A tryptophan near the C-terminus of the target, a YwqK family toxin-antitoxin system antitoxin from Betaproteobacteria, was the most distinctive residue of the site studied here. The sequence used, possibly a single domain of that protein, was: MKDFNKNRVNEDALEADDDVVIYNGVPFNGVGFDNFADGSVIEYETEYKNGFPHGMKKKWYKNGELAYSISYFNGLKHGEENHWYPSGQSKLFAVYEYGVKVNSILWNENGEVVERFSISQDSINFTILQKRRLLGWDHDWIT

The starting design was a helical minibinder of 65 residues: MSRYEKLRAELEALLKRVKEKHPDNPYVKEIEKRFRVLLKSAGNKDSYQELRAAYEDLKAFIKEE

Predicted structure:
């Protein structure tokens, strides 16, 4: 299976110019990955656009099961965040917009909900979210 | 000096001035709380964009003054 449109690079070959991820002297567009220390399985994978996380950030357990997946937009959490126990059972579900948590559910290993959060329209964090929505957060902040 | 270091310094300075003028404002307190959370997680990876977002929150507050 080949994906000729993805620039897939080991994270140790990526550089940082401040917080901008750089490859071959330019802001990175592609997929960065890292393996567990013994080199046997993938541990981390991050999609980048213009040197910032954009798309999915993933981590796996050493047994190959997905430990988390987090959606990013231009370096901010935006969309779903999921965490799982090594068993494959849900651990955390959250929704972010522009780095602000909107909802979350936390489970224990028995599948029981131990915490719920929903952002209140009366909260200061909701007002912050509304202001960030107006900004749009689709600009290149490097320049 | 790095762009991250410049941004952090600017945010710290601006936050200090705003807190002096508005010491009990809940908006300012929440922005400060978010900033402190970012600093505590610096051992993982500081995100320029997350720090920039906190800075823009503070600028939006000032604009409404």
């Amino acid at each position: 299976m080949k994906d000729f449109n993805k620039n897939r690079v080991n994270e140790d070959a990526l550089e940082a110019d401040d917080d901008v991820v750089i490859y071959n002297g330019v802001p990175f567009n592609g997929v960065g990955f890292d393996n567990f220390a013994d080199g046997s399985v993938i541990e981390y994978e991050t999609e980048y656009k213009n040197g910032f996380p954009h798309g999915m950030k993933k981590k796996w357990y050493k047994n190959g099961e997905l430990a988390y997946s987090i959606s990013y937009f231009n370096g901010l959490k935006h969309g779903e965040e999921n965490h799982w126990y090594p068993s494959g059972q849900s651990k955390l579900f959250a929704v972010y917009e522009y780095g602000v948590k909107v909802n979350s559910i936390l489970w224990n290993e028995n599948g029981e909900v131990v915490e719920r959060f929903s952002i209140s329209q009366d909260s200061i964090n909701f007002t912050i979210l509304q202001k960030r929505r107006l900004l749009g957060w689709d600009h290149d902040w490097i320049t | 000096m790095s762009r991250y270091e410049k941004l952090r310094a600017e945010l710290e300075a601006l936050l200090k001035r705003v807190k002096e003028k508005h010491p009990d404002n809940p908006y300012v307190k929440e922005i400060e709380k978010r900033f402190r959370v970012l600093l505590k997680s610096a051992g993982n990876k500081d995100s320029y964009q997350e720090l920039r977002a906190a800075y823009e929150d503070l600028k939006a507050f000032i604009k409404e003054e």

All structures and outcomes were computed predictions, and none was tested experimentally.

The tryptophan, target Trp141, lay near Leu135 and Trp137. In the starting model, the binder's third helix ran across target Phe52, Leu76 and Trp137, with binder Asp57 and Glu64 forming salt bridges to target Arg132 and Lys131. The second helix lay against the target helix bearing Ile124, Asn125 and Ile128, and binder Arg3, in the first helix, reached target Asp18. Each variant was built from and compared with the best design so far, termed the reference.

The Gln49Ala, Arg52Lys, Glu56Leu variant's predicted affinity for the target increased. All three positions lay in the third helix. Gln49 had touched target Phe52 and Gly75 and hydrogen-bonded to the Asn74 backbone, whereas alanine fitted against Gly75, Leu76 and Trp141. Position 52 shifted from target Trp137 to Trp141, and Leu56 packed against Leu135 and Trp141, which glutamate had only grazed. Nonpolar contact around the tryptophan probably helped, although no replacement could be credited alone. The variant became the reference.

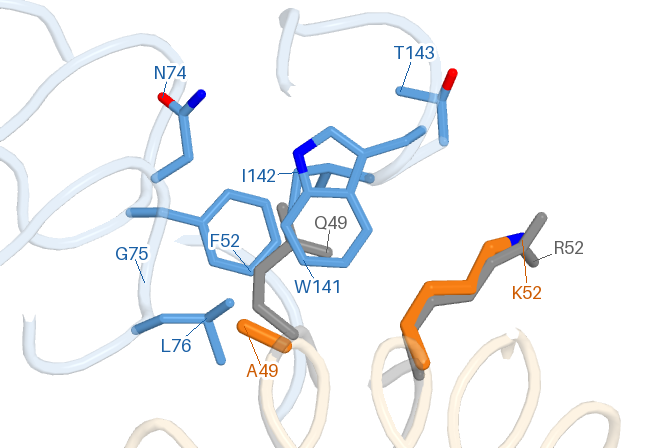
Gln49Ala and Arg52Lys near target Phe52, Leu76 and Trp141, with old side chains in gray, new ones in orange and target residues in blue. Here and below, any dashes link polar atoms that lie close in one sampled model; the text counts only contacts that most of the models share.

The Arg34Asn, Ala54Leu variant looked like a better binder than the reference in the model. In the second helix, Asn34 kept the hydrogen bond to target Asn125 while removing a positive charge from beside target Arg132, plausibly relieving repulsion. Leu54, like the alanine before it, only brushed Arg132. Both replacements were carried forward.

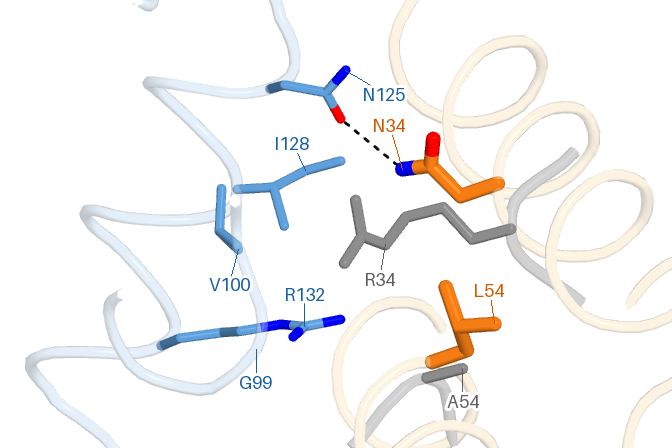
Arg34Asn and Ala54Leu near target Asn125, Ile128 and Arg132.

Owing to Arg3Tyr, Asn34His and Tyr48Phe, the complex was predicted to weaken. Tyr3 gave up the salt bridge to target Asp18 and lay against Ile142 instead. Phe48, lacking a hydroxyl, lost the hydrogen bond to the target's Ile142 backbone, while His34 still bonded to Asn125. Binder Leu56 also left target Leu135. New contacts, including binder Ile31 with target Ile128, apparently did not compensate, and the reference was kept.

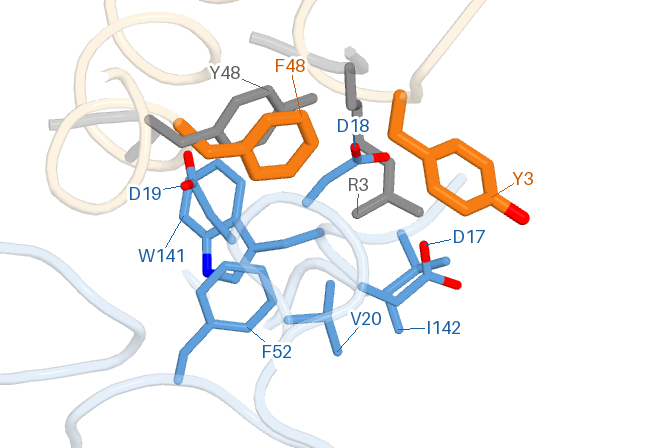
Tyr48Phe and Arg3Tyr near target Asp18, Asp19, Phe52 and Ile142.

The Ile31Trp, Ala53Leu, Glu64Gln variant's computed affinity fell sharply, and no reliable binding mode emerged. In the reference, Ala53 sat against target Leu76 and Trp137, where leucine may have been too large. Tryptophan added bulk at a position that had only skimmed target Ile128, and glutamine removed the charge paired with Lys131.

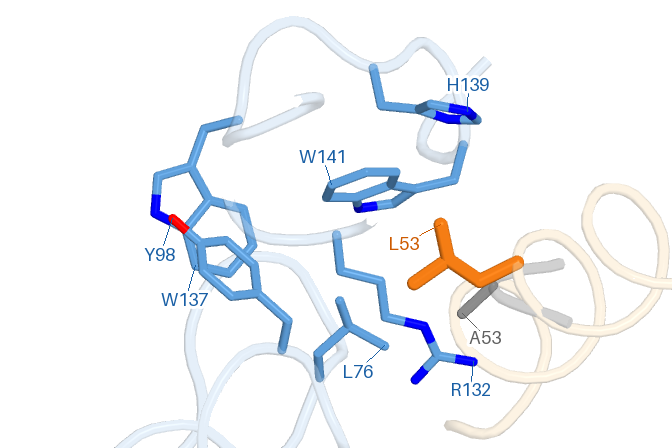
Ala53Leu near target Leu76, Trp137 and Trp141.

The Arg3Tyr, Lys52Phe, Asp57Ser variant looked like a far worse binder than the reference, and the model could not place it with confidence. It removed the charges that had paired with target Asp18 and Arg132 and set an aromatic ring where lysine had lain on Trp141. Losing these salt bridges together was a possible cause.

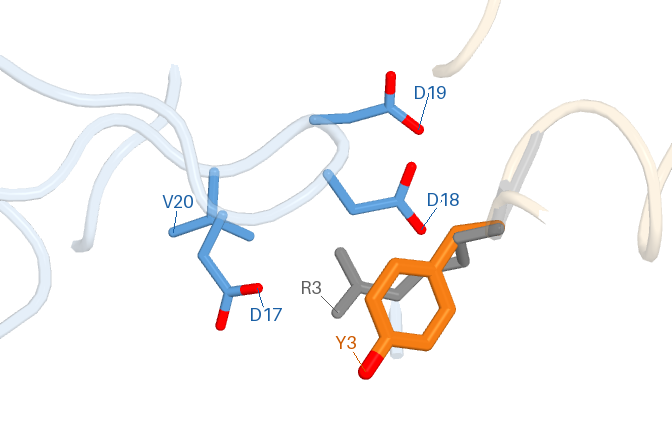
Arg3Tyr near target Asp18 and Asp19, with the variant superimposed on the earlier design's pose.

With Tyr27Trp and Lys52Phe, the modelled complex weakened. Trp27, in the second helix, touched target Ile124, Thr127, Ile128 and Lys131 just as tyrosine had, and binder Phe52 remained on target Trp141. The larger groups thus found no new partners, while binder Ala53 lost touch with target Leu76. The contacts offered little further explanation.

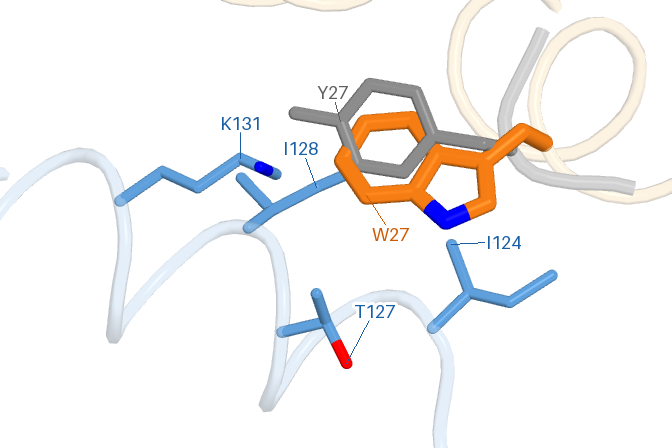
Tyr27Trp beside target Ile124, Thr127, Ile128 and Lys131.

The Arg3Lys, Pro26Glu, Leu54Ser variant's predicted affinity decreased. Despite retaining the charge, Lys3 made no lasting contact where arginine had engaged target Asp18, perhaps because it lacked the reach and breadth of a guanidinium group. Glu26 largely lost proline's nonpolar packing on target Ile124, and position 54 remained marginal. A new salt bridge from binder Lys45 to target Glu11 did not make up the difference.

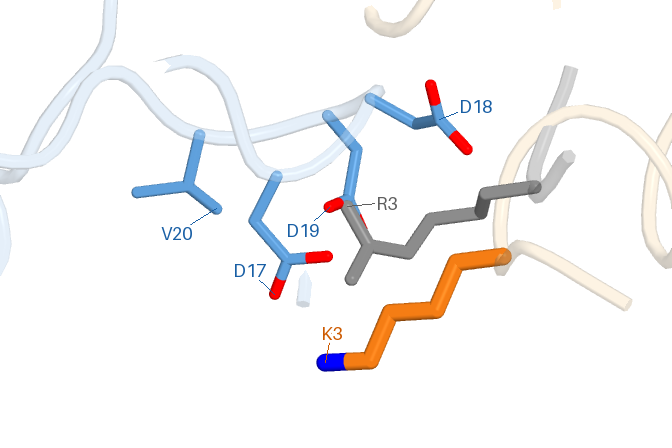
Arg3Lys near target Asp17, Asp18 and Asp19.

The Arg3Ala, Asn34Leu, Glu64Ile variant looked like a much poorer binder in the prediction, which gave it no dependable position on the target. The original side chains had made polar contacts with target Asp18, Asn125 and Lys131, respectively. Their nonpolar substitutes could supply none of these, probably loosening the attachment of all three helices at once.

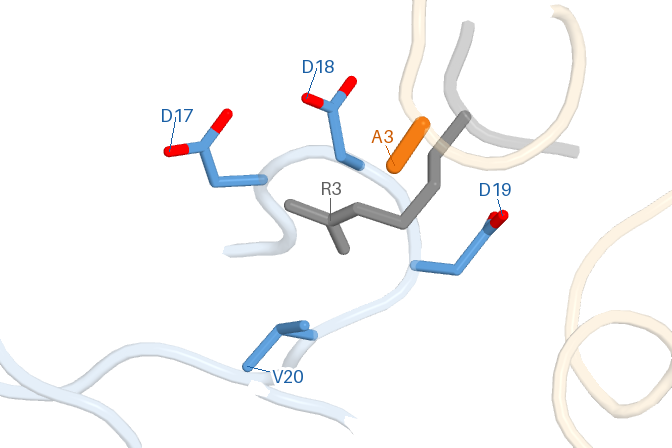
Arg3Ala near target Asp17, Asp18 and Asp19.

As a result of Ile31Met, Tyr48Trp and Asp57Glu, the predicted complex weakened greatly and its arrangement became uncertain. Tyr48 had fitted among target Asp19, Phe52 and Ile142, a space that tryptophan may have overfilled. Glu57 kept the charge facing target Arg132 but on a longer side chain, and Ile31 had had little contact to lose. The responsible replacement could not be identified.

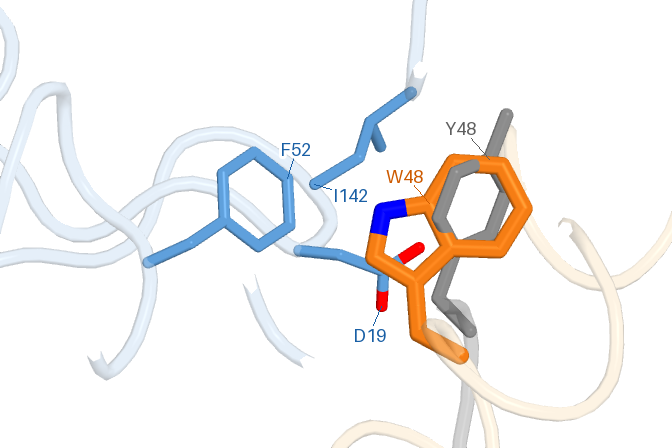
Tyr48Trp near target Asp19, Phe52 and Ile142, with the variant overlaid on the earlier design's pose.

The Glu30Asn, Ala49Leu variant's expected affinity dropped steeply, with no trustworthy pose. Glu30 had packed on target Ile124 and hydrogen-bonded to Asn125, which the shorter asparagine may not have reached. Ala49 had nestled against target Gly75, Leu76 and Trp141. The starting design had accommodated glutamine there, but with different contacts, and a branched leucine may have fitted neither arrangement.

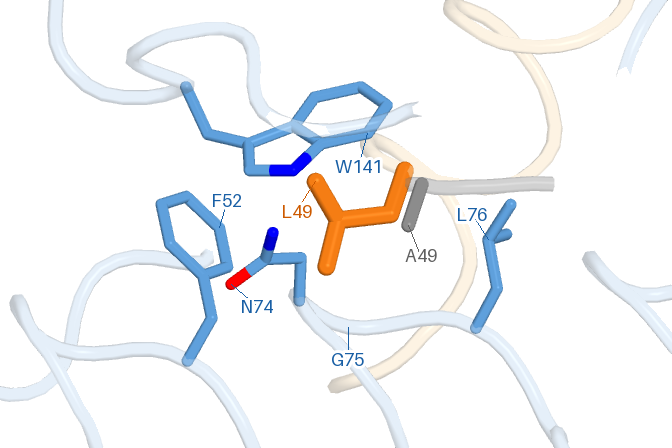
Ala49Leu near target Gly75, Leu76 and Trp141.

The Glu30Gln, Val37Glu, Ala60Gln variant was predicted to be a better binder than the reference. Gln30 still lay against target Ile124 and Asn125, though without the hydrogen bond. Position 37 made no persistent contact before or after, and Gln60 lightly touched target Lys131 and Leu135. Elsewhere, binder Lys52 gained a hydrogen bond to the target's Ile142 backbone and Ala53 met Trp141, while binder Glu50 and Leu56 drew away from Leu76 and Leu135. The gain may have come from this resettling of the third helix, since the replaced residues explained little. This variant became the reference.

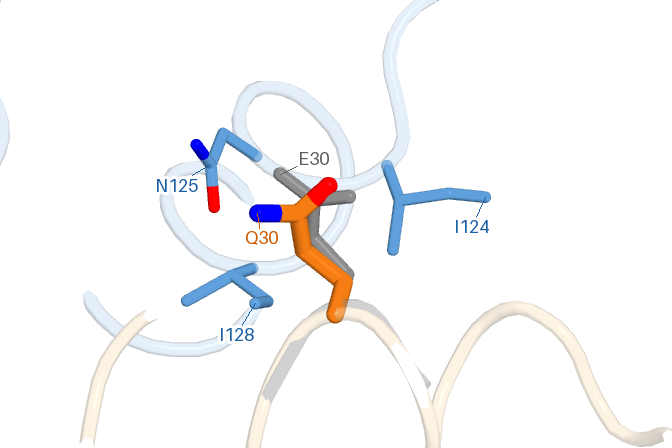
Glu30Gln beside target Ile124, Asn125 and Ile128.

With Ser2Thr, Asn44Gln and Tyr48Val, the modelled complex held about as well as before. The first two were loop positions with little or no target contact. Val48 lost target Ile142 but stayed on Asp19 and hydrogen-bonded to it through the backbone, suggesting that a ring was dispensable here. Binder Glu50 and Leu56 regained their packing, whereas Asp46 lost a salt bridge to target Lys57 and Ala53 left Trp141. The reference was unchanged.

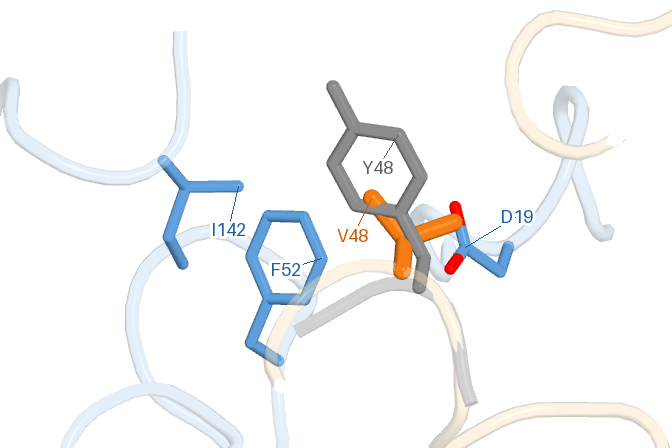
Tyr48Val near target Asp19, Phe52 and Ile142.

The Lys45Pro, Glu65Gln variant's predicted affinity was maintained. Lys45, at the start of the third helix where proline is often tolerated, had only grazed target Asp19 and Val21, and Pro45 made no stable contact. The terminal residue stayed clear of the target. Binder Tyr48 and Lys52 lost their contacts with target Ile142, and Ala53 left Trp141, at no evident cost. Neither replacement was retained.

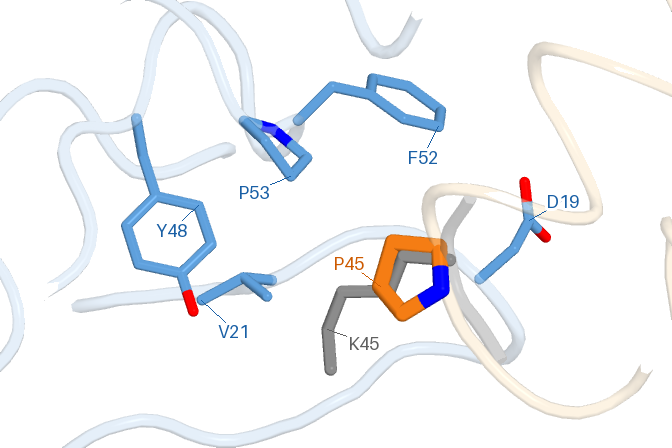
Lys45Pro near target Asp19, Val21 and Phe52.

The Gln30Glu, Ala53Pro, Glu64Tyr variant looked far worse than the reference, with no well-defined complex predicted. Glutamate at position 30 had been present in earlier references, making it the least likely cause. Proline probably distorted the middle of the third helix, where alanine had met target Trp137 and Trp141, and tyrosine could not preserve the salt bridge to Lys131.

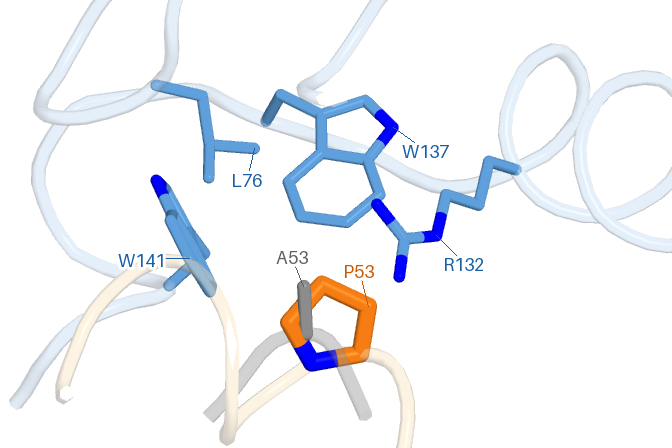
Ala53Pro near target Trp137 and Trp141, with the variant superimposed on the earlier design's pose.

Owing to Gln30Glu, Glu50Ile and Ala53Lys, the computed complex weakened severely, leaving the binder's placement unresolved. Glu50 had made only slight contact with target Leu76. Lys53 put a long, charged side chain where a methyl group had faced target Trp137 and Trp141, not far from the positive Arg132. Crowding or repulsion was plausible, though neither was isolated.

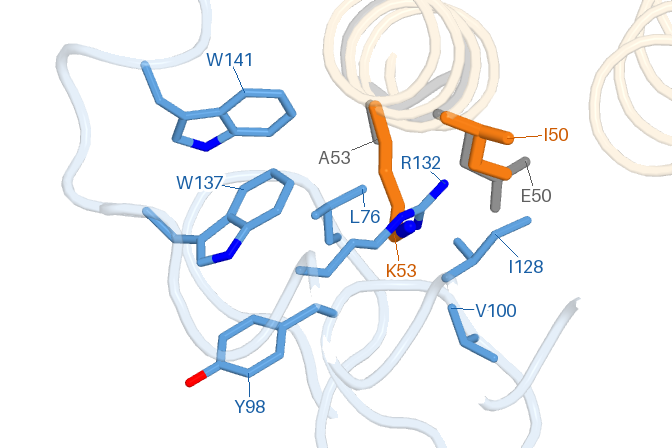
Ala53Lys and Glu50Ile near target Leu76, Arg132, Trp137 and Trp141, with the variant overlaid on the earlier design's pose.

The Gln30Phe, Asp46Asn, Leu56Trp variant's predicted affinity decreased greatly. Phe30 left target Asn125 and spread over Ile124, Thr127 and Ile128, possibly competing with binder Tyr27, which lost Ile124. Binder Asn34 also lost its hydrogen bond to Asn125. Neutral Asn46 gave up the salt bridge to target Lys57 and the hydrogen bond and packing with Tyr72. Trp56 stayed on target Trp141, but binder Ala49 no longer reached it.

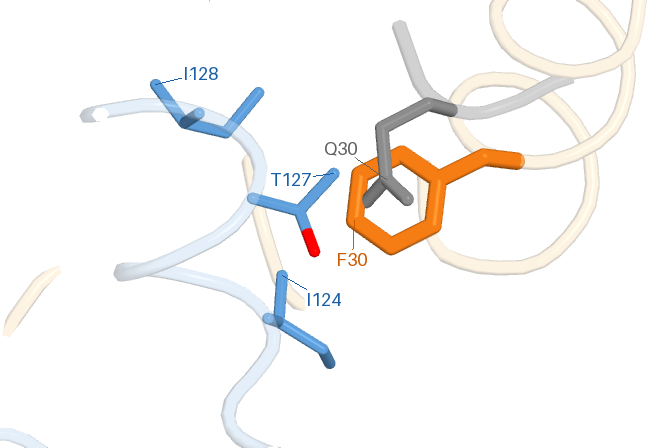
Gln30Phe beside target Ile124, Thr127 and Ile128, with the old binder superimposed on the new pose.

The best design overall therefore carried Glu30Gln, Arg34Asn, Val37Glu, Gln49Ala, Arg52Lys, Ala54Leu, Glu56Leu and Ala60Gln. It had a confidently modelled interface and was predicted to bind far better than the starting design. Its sequence was: MSRYEKLRAELEALLKRVKEKHPDNPYVKQIEKNFRELLKSAGNKDSYAELKALYLDLKQFIKEE

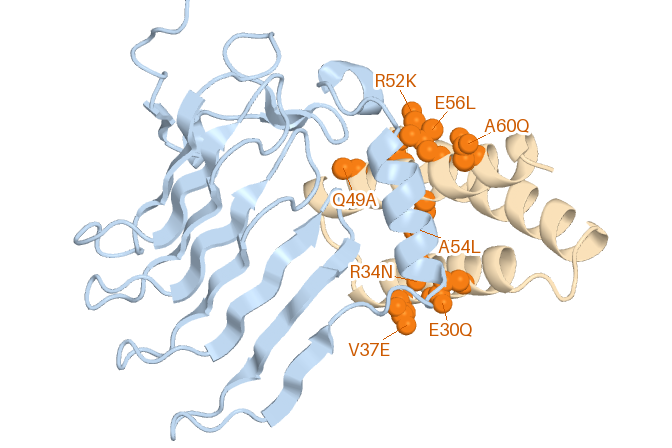
The whole final complex, with the target in pale blue, the binder in pale orange and side chains differing from the start as orange spheres.

Because replacements were always combined, preferences at single positions remained inferences. The predictions favored a third helix fitted closely around target Trp141, with alanine at binder positions 49 and 53, lysine at 52 and leucine at 56. On the second helix, they favored Pro26 and Tyr27 against the target's nonpolar Ile124 patch, with the neutral amides Gln30 and Asn34 facing Asn125. Around these, they favored arginine at position 3 near target Asp18 and acidic residues at 46, 57 and 64, opposite target Lys57, Arg132 and Lys131. Position 48 accepted tyrosine or valine, and positions 2, 44, 45 and 65 appeared permissive. The predictions argued against replacing Ala53 or putting leucine at 49, introducing larger aromatic groups at the interface, placing positive charge beside target Arg132, and stripping the charges that paired with the target around the nonpolar contacts.